Q: The target is a glycosyltransferase from Alphaproteobacteria, possibly a single domain of it: MQADQHLIVMVKFPAAGRVKTRLAKDIGRVAAAWWFRHQVRSLLRRLDDPRWQIWLSVAPDTALESSVWPLHFPRISQGQGDLGARMRGAFEALPKGRACLIGGDIPSVEKAHISEAFAALGRHEAVFGPATDGGFWLTGFRRTRPLPPQLFEGVRWSSAQTLSDCLATLQGQSCGLVAELSDVDTARDLPKP

The starting minibinder is: SEERERRRLRRRIYRIARRIAKATGRNPKAVERFFKRIMRTMSLSELRDLLRFLEAELAELAQ

This is the structural model for those sequences.
Amino acid sequence: MQADQHLIVMVKFPAAGRVKTRLAKDIGRVAAAWWFRHQVRSLLRRLDDPRWQIWLSVAPDTALESSVWPLHFPRISQGQGDLGARMRGAFEALPKGRACLIGGDIPSVEKAHISEAFAALGRHEAVFGPATDGGFWLTGFRRTRPLPPQLFEGVRWSSAQTLSDCLATLQGQSCGLVAELSDVDTARDLPKP
Amino acid sequence: SEERERRRLRRRIYRIARRIAKATGRNPKAVERFFKRIMRTMSLSELRDLLRFLEAELAELAQ
């Protein structure tokens, strides 16, 4: 069975001034864009595993076929709308099977974290990986039934309430939590030497 | 040798990054610390890619 587990990595074209804008204040927009591209490429290499199929959910739609990302991963457009609409669209675009979704800028994620999330979907209909700031670094669904009709609606994105708001939209689907992680968003959050 | 090439690339990257920082009103030492951290784990090809990227940025600033 080639792929009954799908890993969506949300990526966007690394345009200067549009990625890592907080880091850009410290090191400049061009260097920040380069670093973003480098981190996403490194992440994709690190997470490539025969236990799951990586899918790139690409923004903007005009960058869907850009060679900035490895061409051998299947791609889907993020489309329009807020983060919730884009994530829901990504889950709905995939073949059958369990699916997990992460952002492209989480340098601490390893294969073991992804494997744990897929294992949790054996016991739960949904999974979240909490972030230390009240958000999440991973969300996933077993997808043995349709996603909740109002999934991700009304969520306060980029806030301390993001995860709790998302959980409220699950409408009775059971949910597991996996490892809590933090993201790098400023120079002080970079790995130590 | 590979280690000699790494030292050469690192020195060039530091020099150019500091010049770009000065030209754009940023703290050169903070920028150098960032690059020192990230270069610890880079391959030679990644170091060369970073150098080409910074050289292009510096040339753009010189107008």
């Amino acid at each position: 069975m080639q792929a009954d587990q799908h890993l969506i990595v949300m990526v966007k074209f690394p345009a200067a001034g549009r990625v890592k804008t907080r880091l850009a204040k410290d090191i400049g927009r061009v260097a920040a864009a380069w670093w973003f591209r480098h981190q996403v490429r490194s992440l994709l290499r690190r997470l490539d595993d025969p236990r799951w199929q990586i899918w790139l959910s690409v923004a903007p739609d005009t960058a869907l076929e850009s060679s900035v990302w490895p061409l051998h991963f299947p791609r889907i457009s993020q489309g329009q709308g807020d983060l919730g609409a884009r994530m829901r669209g990504a889950f709905e675009a995939l073949p059958k099977g369990r699916a997990c979704l992460i952002g492209g800028d989480i340098p601490s994620v390893e294969k073991a974290h992804i494997s744990e999330a897929f294992a949790a979907l054996g016991r739960h209909e949904a999974v979240f990986g909490p972030a230390t700031d009240g958000g999440f670094w991973l969300t996933g669904f077993r997808r043995t039934r349709p996603l909740p009709p109002q999934l991700f609606e009304g969520v306060r994105w980029s806030s301390a309430q993001t995860l709790s708001d998302c959980l409220a939209t699950l409408q009775g689907q059971s949910c597991g939590l996996v490892a809590e992680l933090s993201d790098v968003d400023t120079a002080r959050d970079l790995p130590k030497p | 040798s590979e280690e000699r090439e790494r030292r050469r690339l690192r020195r060039r990257i530091y020099r150019i990054a500091r010049r770009i920082a000065k030209a754009t009103g940023r703290n050169p030492k903070a920028v150098e610390r960032f690059f020192k951290r990230i270069m610890r784990t880079m391959s030679l090809s990644e170091l060369r890619d970073l150098l080409r990227f910074l050289e292009a940025e510096l040339a753009e600033l010189a107008q």

A: Every structure and binding outcome here is computed, and none is measured.

Q: The first variant is R26I, in a binder loop. What does it do?

A: The model cannot place the starting binder reliably, so R26 has no contacts to name. The swap is predicted to boost binding greatly, and this variant becomes the current lead. I26 lies against the target's I27 and G28. A compact, nonpolar side chain probably suits that surface better than a long, charged one.

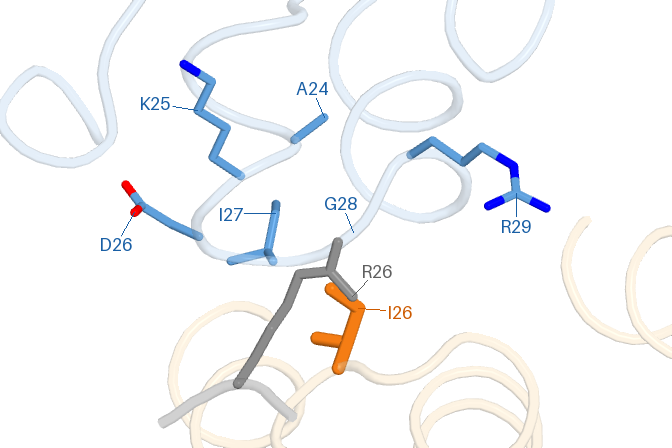
R26I beside target I27 and G28, with the old side chain gray, the new one orange and target residues blue. Each close-up shows one of several predicted models, with close polar atoms joined by dashes; a bond that most other predictions lack is treated as absent in the text.

Q: What about T24E, in the binder's first helix?

A: T24 makes no lasting contact with the target. By the model, this variant is more likely to bind, and it takes over as the current lead. E24 rests against target G28 and R29, hydrogen-bonds to the backbone of R29 and V30, and forms a salt bridge with R29. Its carboxylate seems well placed to meet both backbone NH groups and a positive charge.

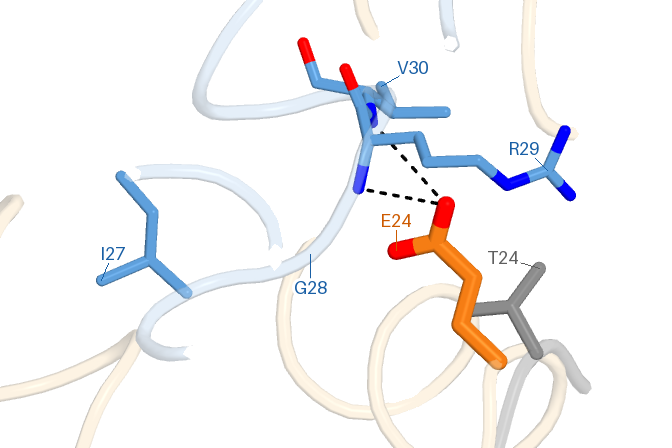
T24E with target G28, R29 and V30.

Q: And I38A, in the second helix?

A: Binder I38 touches target W34, W35 and P191. Predicted binding is about the same, so the swap is not kept. A38 loses W35 but still reaches the other two, while binder E24 picks up target V30 and binder F34 picks up A31. The extra bulk of isoleucine appears dispensable.

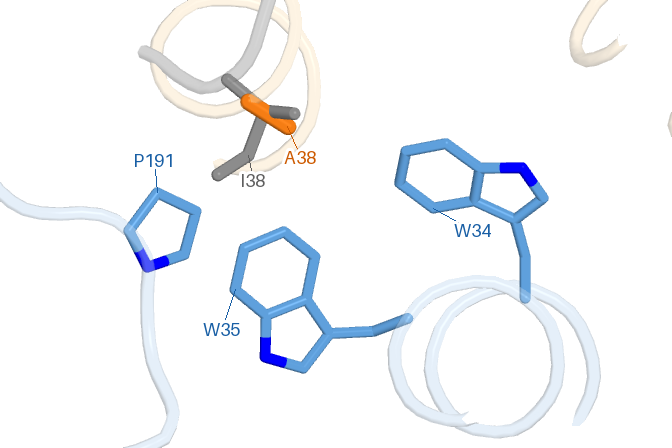
I38A with target W34, W35 and P191.

Q: What happens with I20M, R37P and E46W together?

A: The binder's I20 touches target V30, its R37 lies against P191, and its E46 forms a salt bridge with R45. The trio is predicted to diminish binding sharply and is dropped. M20 still meets V30, P37 loses steady contact, and W46 trades the salt bridge for contact with target H38. Proline tends to disrupt a helix, which makes it a suspect, but the three effects cannot be separated.

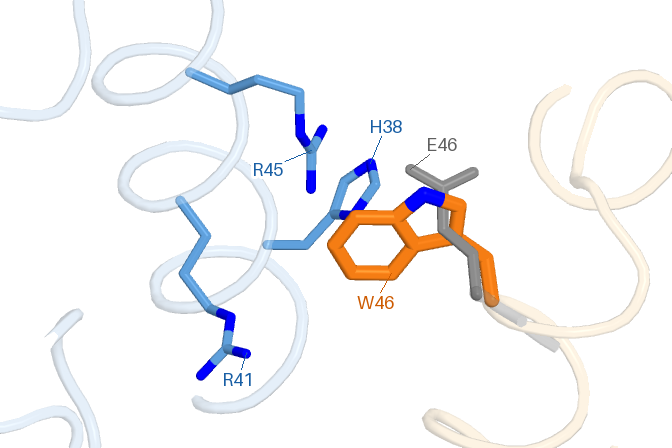
E46W with target H38, R41 and R45.

Q: How does L9V fare, in the first helix?

A: Binder L9 has no steady partner on the target. The model sees no real change in binding, and the current lead stands. V9 has no partner either, which probably explains the indifference.

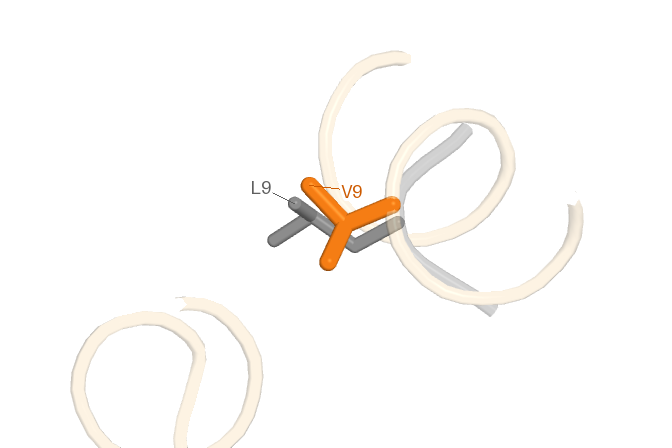
L9V, with no target residue near enough to draw.

Q: What about F35V, in the second helix?

A: Binder F35 sits against target A31 and W34. This variant is less likely to bind, by the model, and is set aside. V35 holds neither contact. Binder F34 gains target A31 and L190, and binder F53 gains A33, but these apparently do not compensate. Valine is probably too short to fill the ring's space.

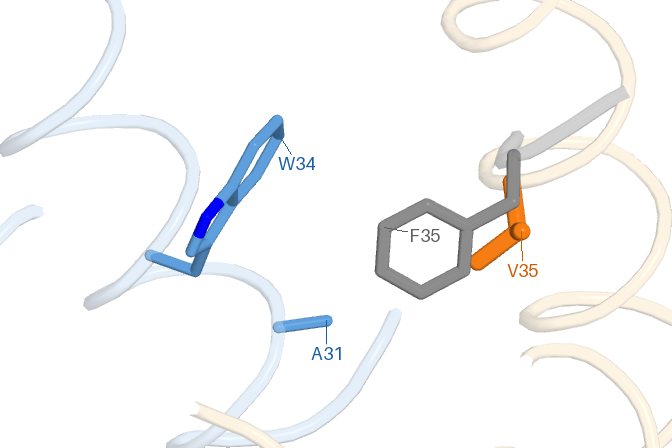
F35V with target A31 and W34.

Q: Next come I26Q, R37N and L54Q. What follows?

A: On the binder, I26 contacts target I27 and G28, R37 contacts P191, and L54 grazes V30. The model makes this variant far less likely to bind, so it is discarded. Q26 keeps the same neighbors, N37 only brushes P191 and K192, and Q54 loses V30. A polar amide may sit poorly beside target I27, and replacing L54 may loosen the binder's core, but no swap is tested alone.

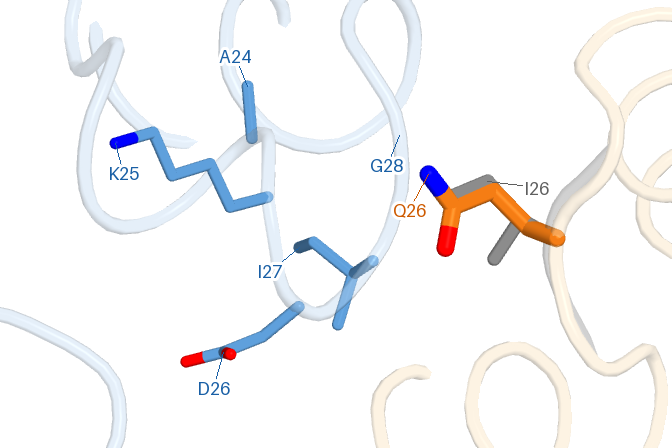
I26Q with target D26, I27 and G28.

Q: And A62E, near the binder's C-terminus?

A: A62 makes no regular contact with the target. Predicted binding holds level, and the swap is not adopted. E62 also stays clear, so its charge presumably has nothing on the target to act on.

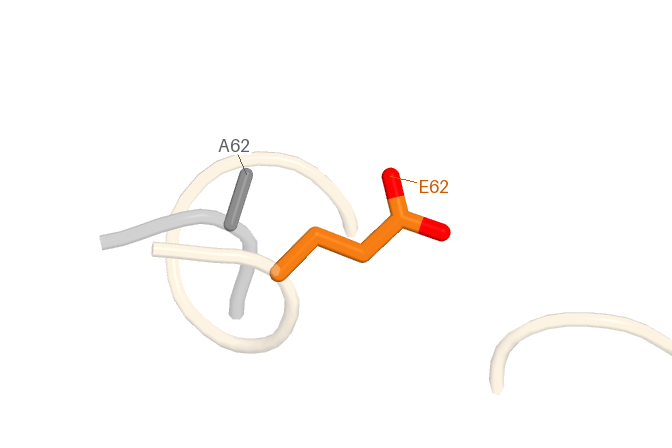
A62E, with no target residue within drawing range.

Q: What does E46Q do, in the third helix?

A: Binder E46 forms the salt bridge with target R45. The predicted effect on binding is negligible, leaving the current lead in place. Q46 only skims H38 and R45, while binder R37 gains target P193 and F53 gains A33. Either the bridge contributes little or those gains offset its loss.

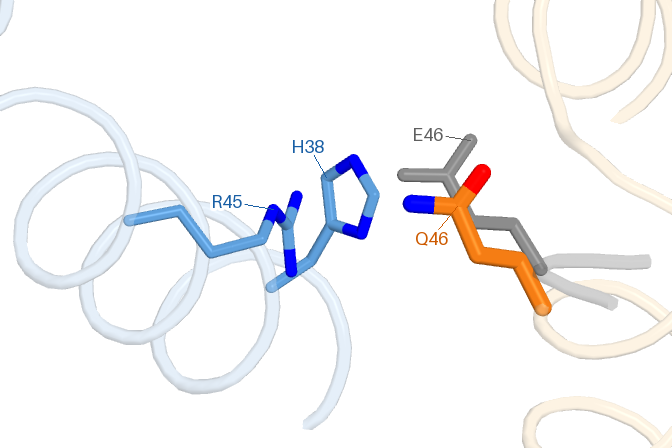
E46Q with target H38 and R45.

Q: How about I38M?

A: Binder I38 still lies against target W34, W35 and P191. By the model, the variant is about as likely to bind as before, and it is not kept. M38 retains only W34, while binder F34 gains A31 and L190 and binder R37 gains P193. Together with the alanine result, this suggests that the position accepts nonpolar side chains of quite different sizes.

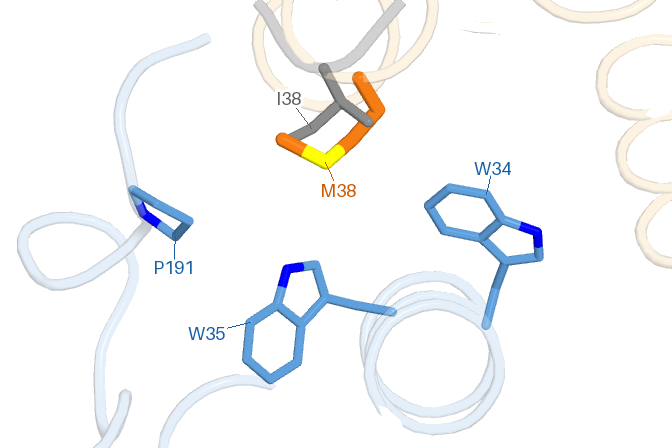
I38M with target W34, W35 and P191.

Q: And E57Q, in the third helix?

A: Binder E57 leans on target V30. The swap leaves predicted binding essentially unchanged and is not carried forward. Q57 touches V30 too, so that contact does not seem to need a charge.

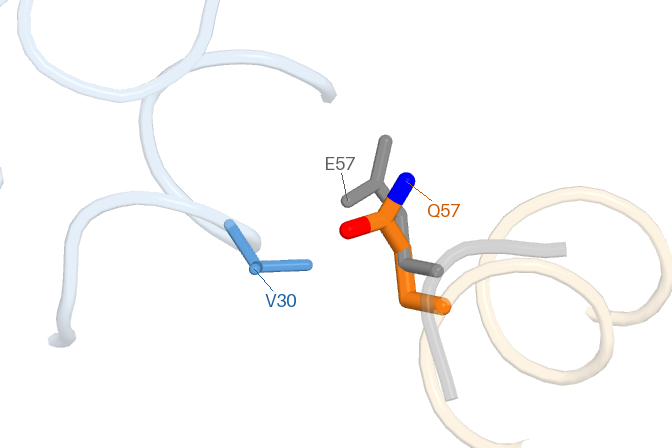
E57Q with target V30.

Q: What about E24Y?

A: Binder E24 touches target G28 and R29, with backbone hydrogen bonds to R29 and V30 and a salt bridge to R29. Tyrosine is predicted to diminish binding severely, so glutamate stays. The model no longer finds a dependable placement for the binder. A bulky, neutral ring probably cannot reproduce the carboxylate's bonds.

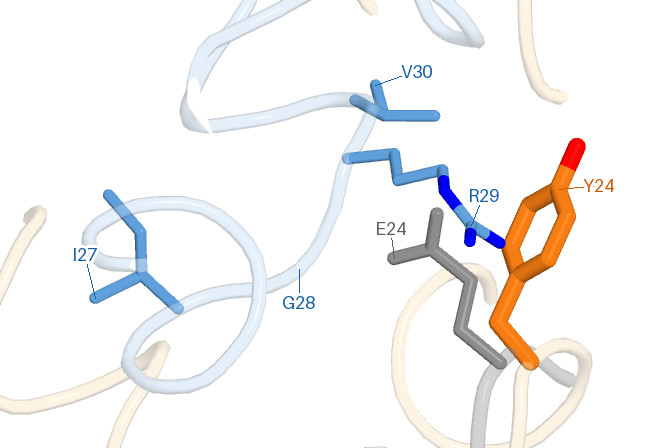
E24Y with target G28, R29 and V30.

Q: What comes of combining E24D, I26V and A30I?

A: Binder E24 has those same bonds, I26 lies against target I27 and G28, and binder A30 lightly touches target D26 and I27. The combination is less likely to bind, by the model, and is dropped. D24 keeps the hydrogen bonds and salt bridge, and V26 and I30 keep their predecessors' neighbors, so the contacts do not explain the decline. Any of the three could be responsible.

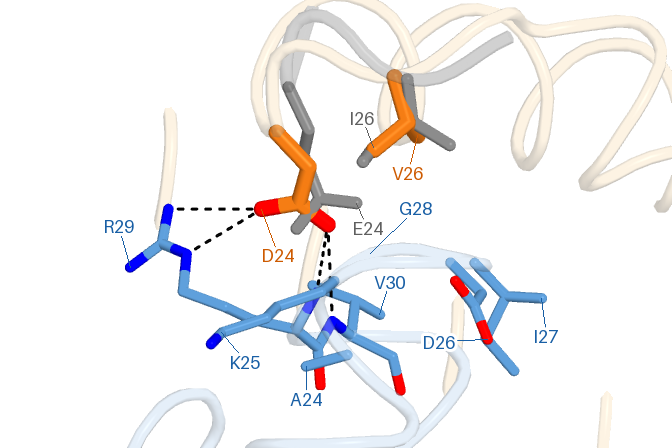
E24D and I26V with target I27, G28, R29 and V30.

Q: And I38A with M42L and E57S?

A: Binder I38 touches target W34, W35 and P191, M42 in a binder loop touches W34, and E57 touches V30. Together the swaps are predicted to boost binding, and all three enter the current lead. A38 keeps W34 and P191, L42 reaches target H38 as well as W34, and S57 stays on V30. Binder F34 also gains A31, and F53 gains A33. Leucine may fit more snugly by the aromatic rings, but although I38A alone is neutral, no single swap can take the credit.

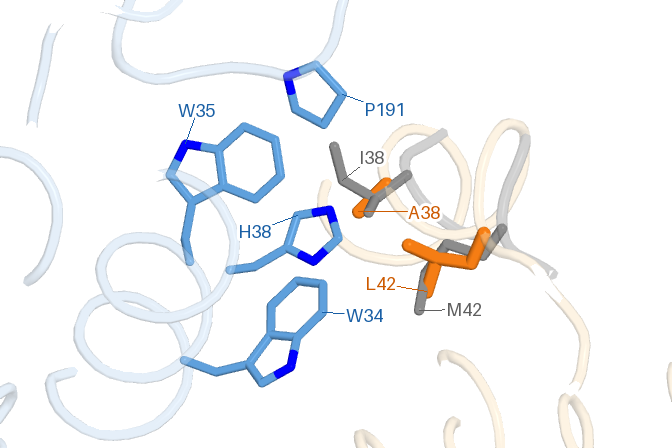
I38A and M42L with target W34, W35, H38 and P191.

Q: How does R40K fare, in the second helix?

A: Binder R40 hydrogen-bonds to the backbone of target K192 and P193 and rests against P193. Predicted binding hardly moves, so arginine stays. K40 loses the hydrogen bonds and only grazes P193, which suggests that those bonds to the target's tail add little.

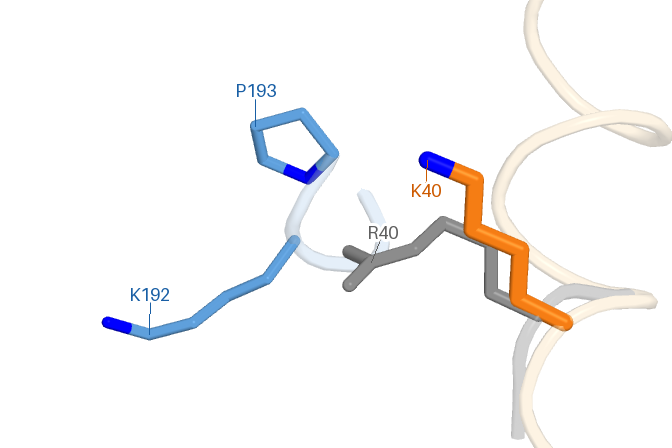
R40K with target K192 and P193.

Q: What does E46Q do in the current lead?

A: Binder E46 still pairs with target R45. Again the model shows no appreciable change in binding, and the swap is left out. Q46 makes only glancing contact with H38 and R45. The same result in two backgrounds suggests that this salt bridge is optional.

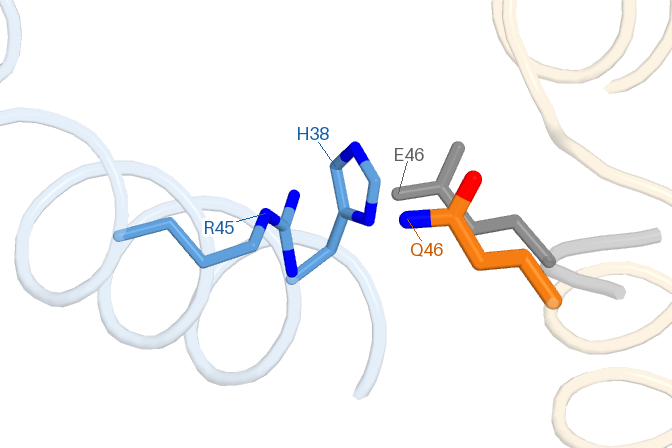
E46Q near target H38 and R45.

Q: Which design is best overall?

A: The one carrying T24E, R26I, I38A, M42L and E57S. By the model, it is far more likely to bind than the start, and its interface is predicted with confidence.

Its sequence is: SEERERRRLRRRIYRIARRIAKAEGINPKAVERFFKRAMRTLSLSELRDLLRFLEASLAELAQ

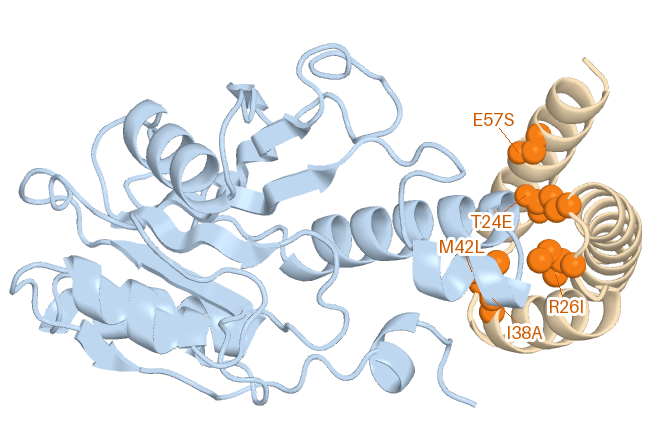
The final complex, with the target pale blue, the binder pale orange and side chains changed from the start as orange spheres.

Q: So what does this target want from a binder?

A: The predictions favor isoleucine over arginine at binder position 26, against target I27 and G28. They favor glutamate at 24, hydrogen-bonded to the backbone of target R29 and V30. Those bonds persist in the final model, while the salt bridge to R29 does not. They also favor the large ring of binder F35 against target A31 and W34.

Nonpolar side chains cover the surrounding surface. The binder's F34, A38, L42, L50 and F53 gather around target W34, its I20 meets V30, and its V31 meets I27. Binder D49 forms salt bridges with target R37 and R41. Of these binder positions, only 38 is tested alone, and it accepts alanine, isoleucine or methionine. Positions 9, 40, 46, 57 and 62 also tolerate the single swaps tried.

The predictions argue against tyrosine at binder position 24 and valine at 35. With less certainty, since the swaps come in groups, they discourage proline in the second helix, glutamine at 26 or 54, and shortening 24 and 26 while enlarging 30.